Designing a nanobody against a Microbacteriaceae sigma factor

How can a binder cover oily side chains without stranding the charged groups beside them? Burying hydrocarbon is favorable, but a carboxylate taken out of water needs a new partner. The target here, a sigma factor from Microbacteriaceae (possibly just one domain of it), poses this problem on a helical surface where aromatic, aliphatic and acidic residues mingle.

The target sequence is: MLEGMVIDGLEIPDDGTTRVDRVGVLLGRIAEGDESAFARLYDLLSPRVFGLIVATVGDRAQSERVLQDVFLEVWRAAARFAPAGERGRPWVLAIAQRRAADAATA

The starting nanobody is: QVQLVEYGGGSVQAGGYLRLSCVASGSIALIITMGWYRQAPGKERELVASITRFDTTNYADSVKGRFTISRDNAKNTVYLQMNSLKPEDTAVYYCAAENFLSGRPTYWGQGTQVTVSS

Here is the predicted structure of the unmutated complex.
Amino acid sequence: MLEGMVIDGLEIPDDGTTRVDRVGVLLGRIAEGDESAFARLYDLLSPRVFGLIVATVGDRAQSERVLQDVFLEVWRAAARFAPAGERGRPWVLAIAQRRAADAATA
Amino acid sequence: QVQLVEYGGGSVQAGGYLRLSCVASGSIALIITMGWYRQAPGKERELVASITRFDTTNYADSVKGRFTISRDNAKNTVYLQMNSLKPEDTAVYYCAAENFLSGRPTYWGQGTQVTVSS
């Protein structure tokens, strides 16, 4: 039996309309210290996260520092992500929004 | 581990140009910034230019307008185009890569000599 194989579209966990929480899966691995999962998450989300930060902060150099801080917090806090009640992308974006807002008022 | 290999150093007369390249291999997934540092005899190593995954660049004041850093993600290579070279650009040039989790240059190449004669 092939575990972990993802086939887009049709036959996954249940009646065929399920969307896999890719970010949530990566967060679970990150909580266990998986650096490859962290790199994958960074590549997946950092463009969107950076856009959000720049829109709030403006300054490019400061926005890159905030981006680093966001993903460092993701690394340190991934064990607190609760997949039963949360989805991964909103969880990461909430961290990004808060840190960008904090940087803009400093 | 990450390995960085520099190419393209050499000797040139003032006013000339050189193009350096740095090829990265190994566990490069967490490398977010690559750049060039240089060290002249008797001086400390200094940043020359850096570039991020978002193509944001940073240059030392002494090279602005003369040097250009760029990257080719398909080849895992970073380039430094050095134009209008001056004798004070003479140094060993080192490629450097910054691991995201450390926030500072973590990996270094072996260096390539650039010599600019009057």

All structures here are models, so read every effect on binding as computed rather than measured. Residues are numbered sequentially along each chain, not by an antibody scheme. Every mutation is in the binder, and each mutant is built on the best design so far, called the working design.

The starting nanobody has no reliably modeled position on the target, so its contacts are unknown. What happens with R53I in CDR2 and L101Y in CDR3? The mutant comes out behind in the prediction, and the start remains the working design. The mutant cannot be placed reliably either, so no contacts explain the cost of removing a charge and adding a ring.

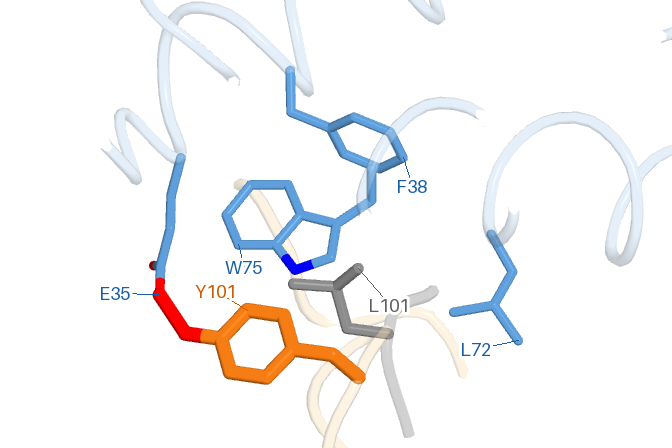
L101Y near target E35, F38, L72 and W75, with the old side chain gray, the new one orange and target residues blue. The close-ups each come from a single predicted structure, whose polar contacts are dashed; a bond that most other predictions lack is treated as absent in the text.

What about F54Y in CDR2 with F100L in CDR3, replacing phenylalanines whose contacts are likewise unknown? Computed binding goes up, and both mutations enter the working design. A defined complex now appears: Y54 lies against target F50, E64 and L67, while L100 nestles among target F38, Y42, Q68 and L72. The added hydroxyl may suit a partly polar patch, and leucine may fit where a rigid ring does not, but neither mutation can be credited alone.

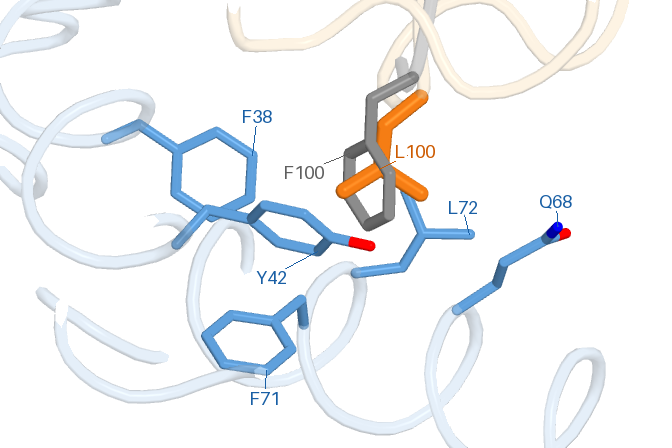
F100L with target F38, Y42, Q68, F71 and L72.

N99 in CDR3 makes no lasting contact with the target. Does N99Y matter? It is predicted to impair binding severely and is discarded. The nanobody no longer has a dependable placement. Contacts offer no explanation, though the asparagine may help shape the loop that presents L100 and L101.

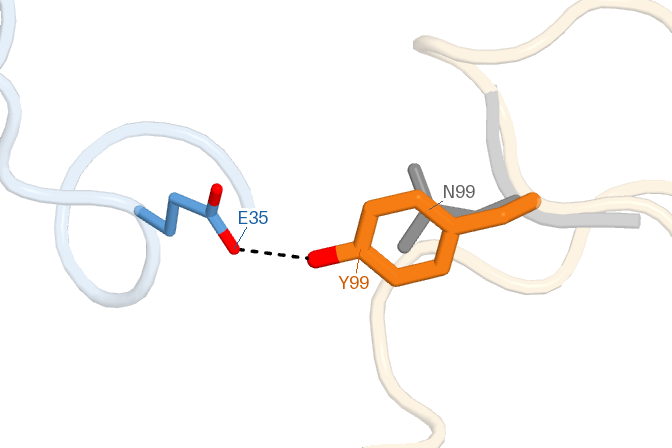
N99Y with target E35.

I32 in CDR1 rests against target Q68. How does the larger, aromatic side chain of I32F fare? Computed binding goes down, so I32 stays. F32 touches target E64 as well as Q68, but binder L100 loses target L72. The ring perhaps nudges the nanobody enough to trade a hydrophobic contact for a less useful one.

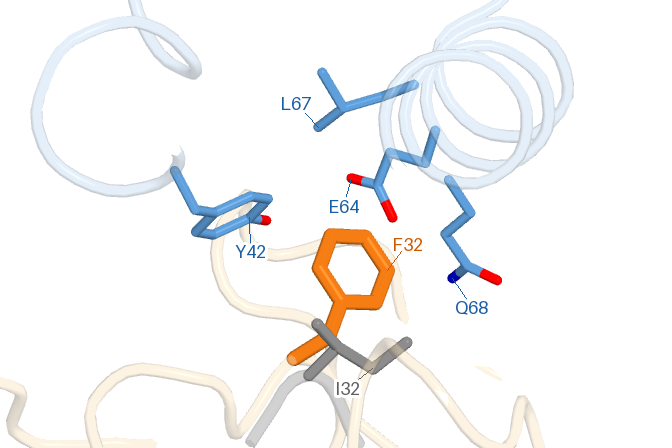
I32F with target Y42, E64, L67 and Q68.

L101 in CDR3 sits against target E35, F38 and W75. What follows from shortening it with L101V? This mutant falls far behind in the prediction and is dropped. Its position on the target becomes uncertain. Valine is also hydrophobic, but it branches closer to the backbone and may not reach the aromatic pair.

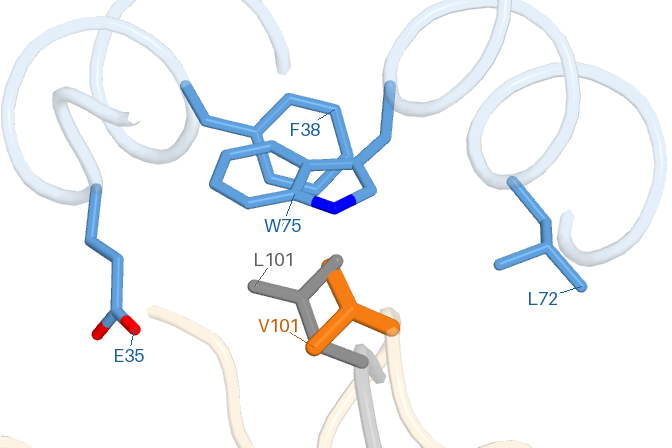
L101V with target E35, F38, L72 and W75.

I32L keeps the size of the residue touching target Q68 and moves only its branch. What is the effect? The mutation is predicted to diminish binding and is not kept. L32 meets target Y42 instead of Q68, and binder R53 loses its own contact with Y42. Shape, and not only oiliness, seems to count here.

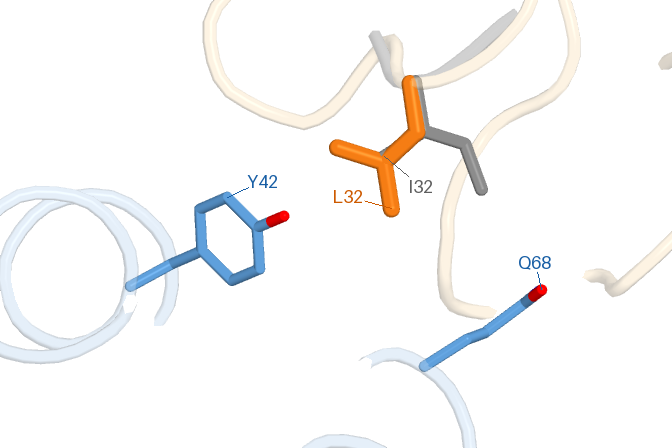
I32L with target Y42 and Q68.

D55 in CDR2 has no persistent target partner, whereas L101 touches target E35, F38 and W75. What do D55E and L101N do together? Computed binding drops sharply, and neither is retained. No trustworthy arrangement emerges. A polar amide facing aromatic rings is the likelier cause, although D55E is not tested alone.

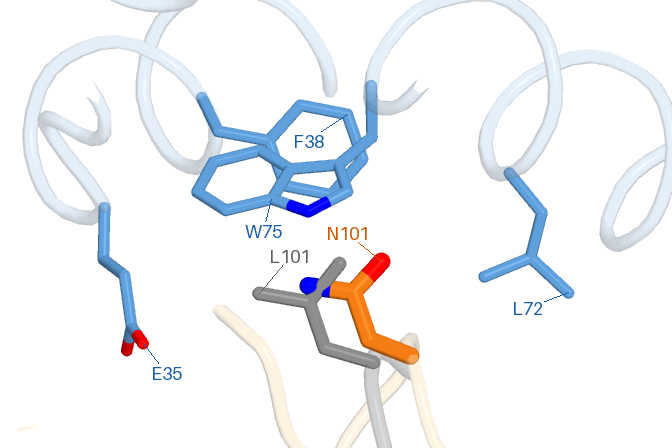
L101N, laid onto the earlier design's pose, with target E35, F38, L72 and W75.

Y54 contacts target F50, L67 and the acidic E64. What if Y54K puts a positive charge there? The mutant comes out far behind in the prediction, so tyrosine stays. The model cannot settle on a complex, which suggests that possible attraction to E64 does not replace a ring lying against F50 and L67.

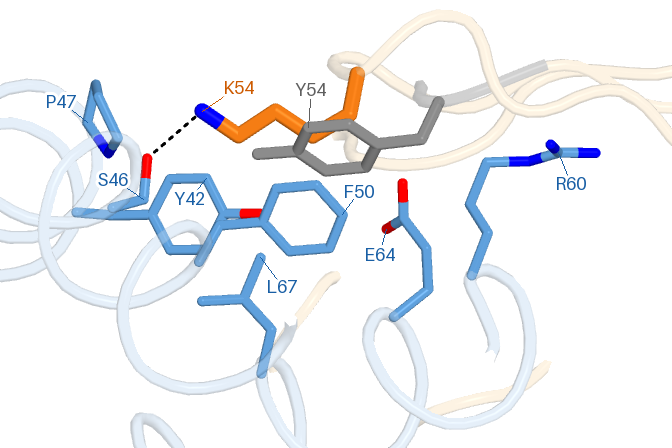
Y54K with target residues including F50, R60, E64 and L67.

T52 in CDR2 both leans on target E64 and hydrogen bonds to it. How does T52N compare? It is predicted to impair binding and is set aside. N52 keeps the hydrogen bond without the packing, and binder L100 slips away from target L72. The longer side chain may need a shift that is felt across the interface.

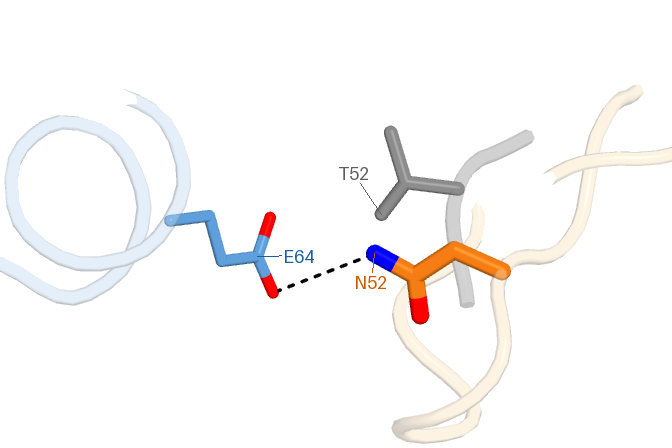
T52N with target E64.

L100 is surrounded by target F38, Y42, Q68 and L72. What does L100Y do in this aromatic neighborhood? Computed binding goes down, and leucine is retained. The complex becomes uncertain, as it is in the designs carrying F100, so this space plausibly suits leucine better than a ring.

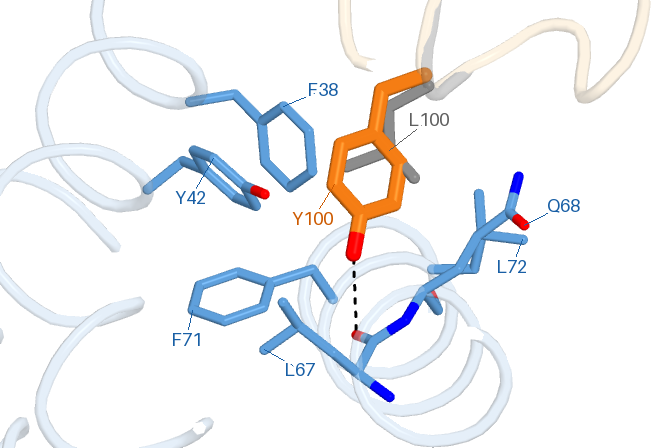
L100Y with target F38, Y42, L67, Q68, F71 and L72.

Together, L100 and L101 cover target E35, F38, Y42, Q68, L72 and W75. What comes of L100I with L101R? The pair is predicted to diminish binding greatly and is rejected. No contacts can be read with confidence. Burying arginine's charge may be costly, and isoleucine's branch may fit poorly, but their effects cannot be separated.

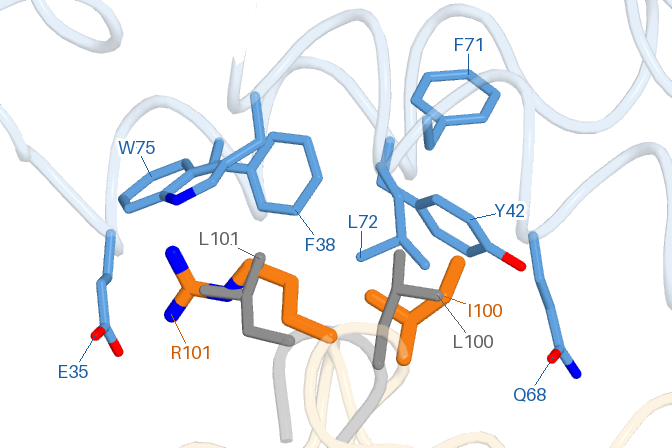
L100I and L101R, laid onto the earlier design's pose, with target residues including E35, F38, Y42, L72 and W75.

T56 in CDR2 hydrogen bonds to target E64. What happens when T56Y moves its hydroxyl to the end of a ring? The mutant comes out behind in the prediction, leaving T56 in place. Y56 lies against target A61 and E64, but the hydrogen bond is gone. Covering a carboxylate probably repays less than giving it a donor.

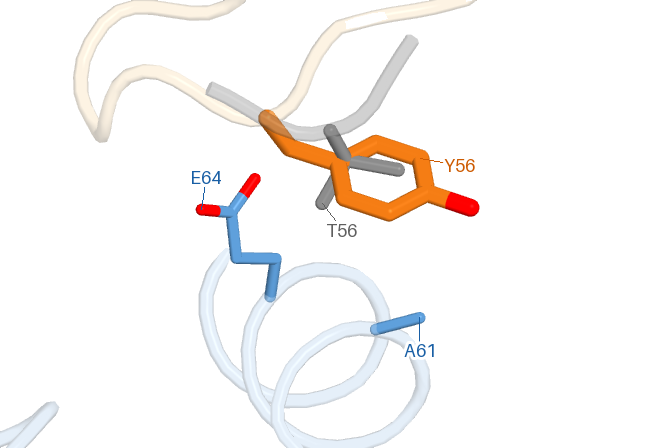
T56Y with target A61 and E64.

I32 touches a polar residue, target Q68. How does the acidic substitution I32D perform? Computed binding falls, and isoleucine remains. D32 hydrogen bonds to target Y42 and binder L30 reaches target E35, but Y54 stops packing against target E64, and L100 loses target Q68 and L72. As with phenylalanine and leucine here, a local gain seems to cost contacts elsewhere.

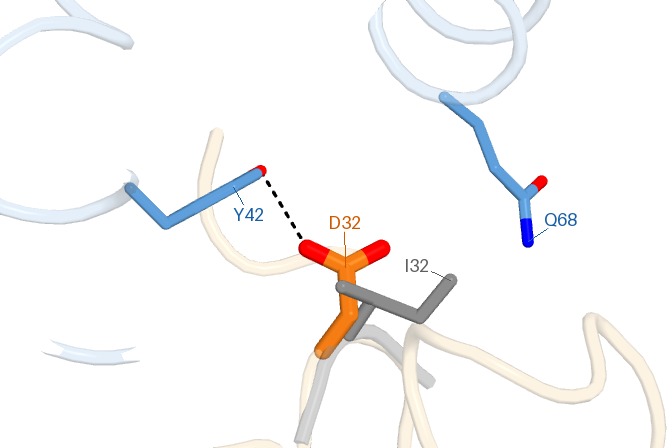
I32D with target Y42 and Q68.

What does L101Y do by itself, now that L101 is modeled against target E35, F38 and W75? It is predicted to impair binding heavily and goes no further. The nanobody loses its defined placement. Since the smaller valine also fares badly, the patch appears to select for leucine's size and shape.

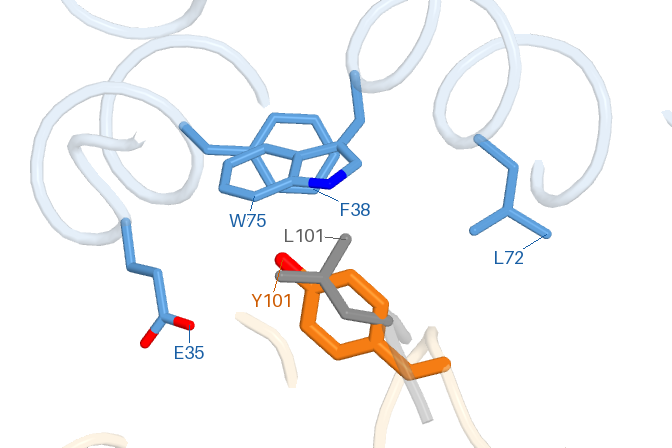
L101Y with target E35, F38, L72 and W75.

I31 in CDR1 makes no sustained contact with the target. What results from trimming it with I31V? The mutant comes out ahead in the prediction and becomes the working design. V31 has no steady partner either, but Y54 gains a backbone hydrogen bond with target E64. No direct contact explains the gain, though the smaller residue may let the neighboring loops settle differently.

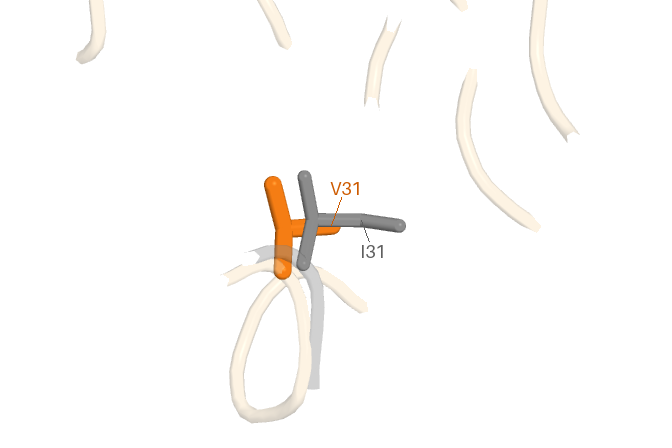
I31V, with no target residue close enough to be drawn.

Y54 lies against target F50, E64 and L67, T56 touches target A61, and both hydrogen bond with E64. What do Y54L and T56S do together? Computed binding goes down, and both are left out. L54 keeps F50 but otherwise moves to target S46 and P47, while S56 still bonds to E64. Binder T52 loses its hold on E64, A29 and L30 meet target E35, and L30 leaves target A39. Losing the ring may let the nanobody slide, though serine could share the blame.

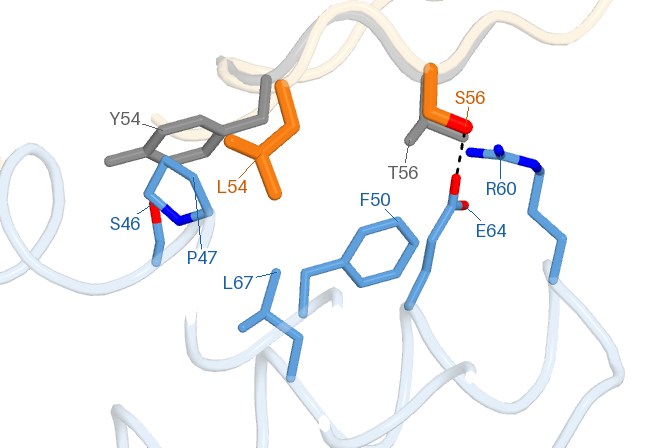
Y54L and T56S, with the old binder laid onto the new pose, near target S46, P47, F50, R60, E64 and L67.

A29 in CDR1 only grazes target A39 and D43. What does the hydroxyl of A29S change? It is predicted to boost binding and joins the working design. S29 sits against A39 and hydrogen bonds to D43. Serine probably helps by giving the carboxylate a donor while adding very little bulk.

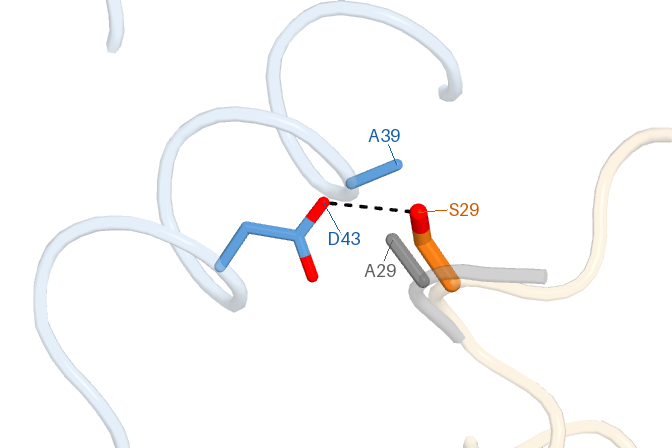
A29S with target A39 and D43.

Y54 now has backbone hydrogen bonds with target R60 and E64, besides resting on F50, E64 and L67. How does the broader ring of Y54W fare? Computed binding falls steeply, so tyrosine is kept. W54 retains the packing partners and adds target S46, and binder R53 forms a salt bridge with target D43, but the backbone hydrogen bonds vanish. The indole may push CDR2 out of register in a way that extra contacts cannot repay.

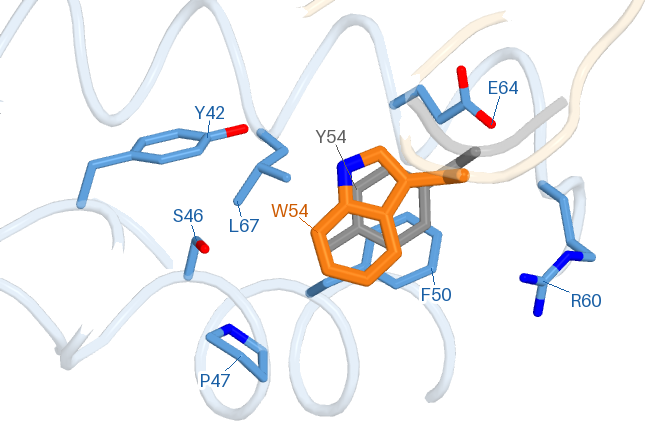
Y54W with target residues including S46, F50, R60, E64 and L67.

T52 presses against target E64 and hydrogen bonds to it. What if T52S removes its methyl group? Predicted binding is essentially unchanged, and the working design keeps threonine. S52 holds the hydrogen bond without the packing. Asparagine does the same yet falls behind, so its penalty more likely reflects size or geometry than that lost packing.

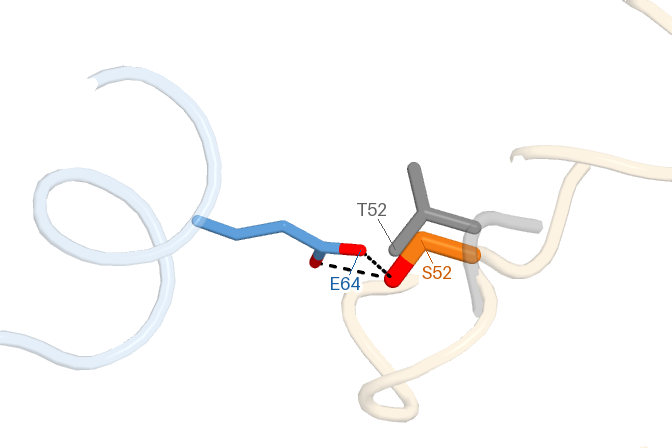
T52S with target E64.

The best design overall carries A29S, I31V, F54Y and F100L. It comes out far ahead of the start in the prediction, with a confidently modeled interface.

Its sequence is: QVQLVEYGGGSVQAGGYLRLSCVASGSISLVITMGWYRQAPGKERELVASITRYDTTNYADSVKGRFTISRDNAKNTVYLQMNSLKPEDTAVYYCAAENLLSGRPTYWGQGTQVTVSS

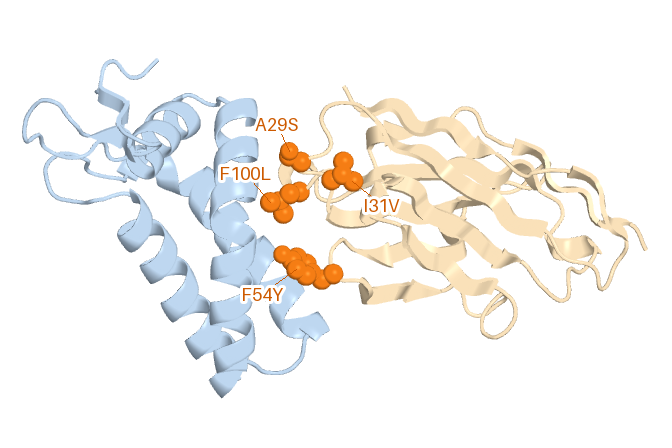
The final complex, with the target pale blue, the binder pale orange and the side chains that differ from the start as orange spheres.

What, then, does this target want from a binder? In CDR3, the predictions favor leucine at both 100 and 101, covering the hydrophobic surface formed by target F38, Y42, L72 and W75, with N99 kept beside them. In CDR2, they favor tyrosine at 54 against target F50 and L67, and small hydroxyl side chains at 52 and 56 to bond with target E64, which also shares backbone hydrogen bonds with binder R53 and Y54. In CDR1, they favor serine at 29 for target D43, valine at 31, and isoleucine at 32 against target Q68, while L30 covers target F38, A39 and Y42.

The predictions argue against tyrosine at 56 or at 99 through 101, valine at 101, lysine or tryptophan at 54, asparagine at 52, and any of the replacements tried at 32. Added bulk can create new contacts while computed binding falls. The models favor closely fitted hydrophobic side chains on the oily patches and small hydrogen bond donors at the acids beside them.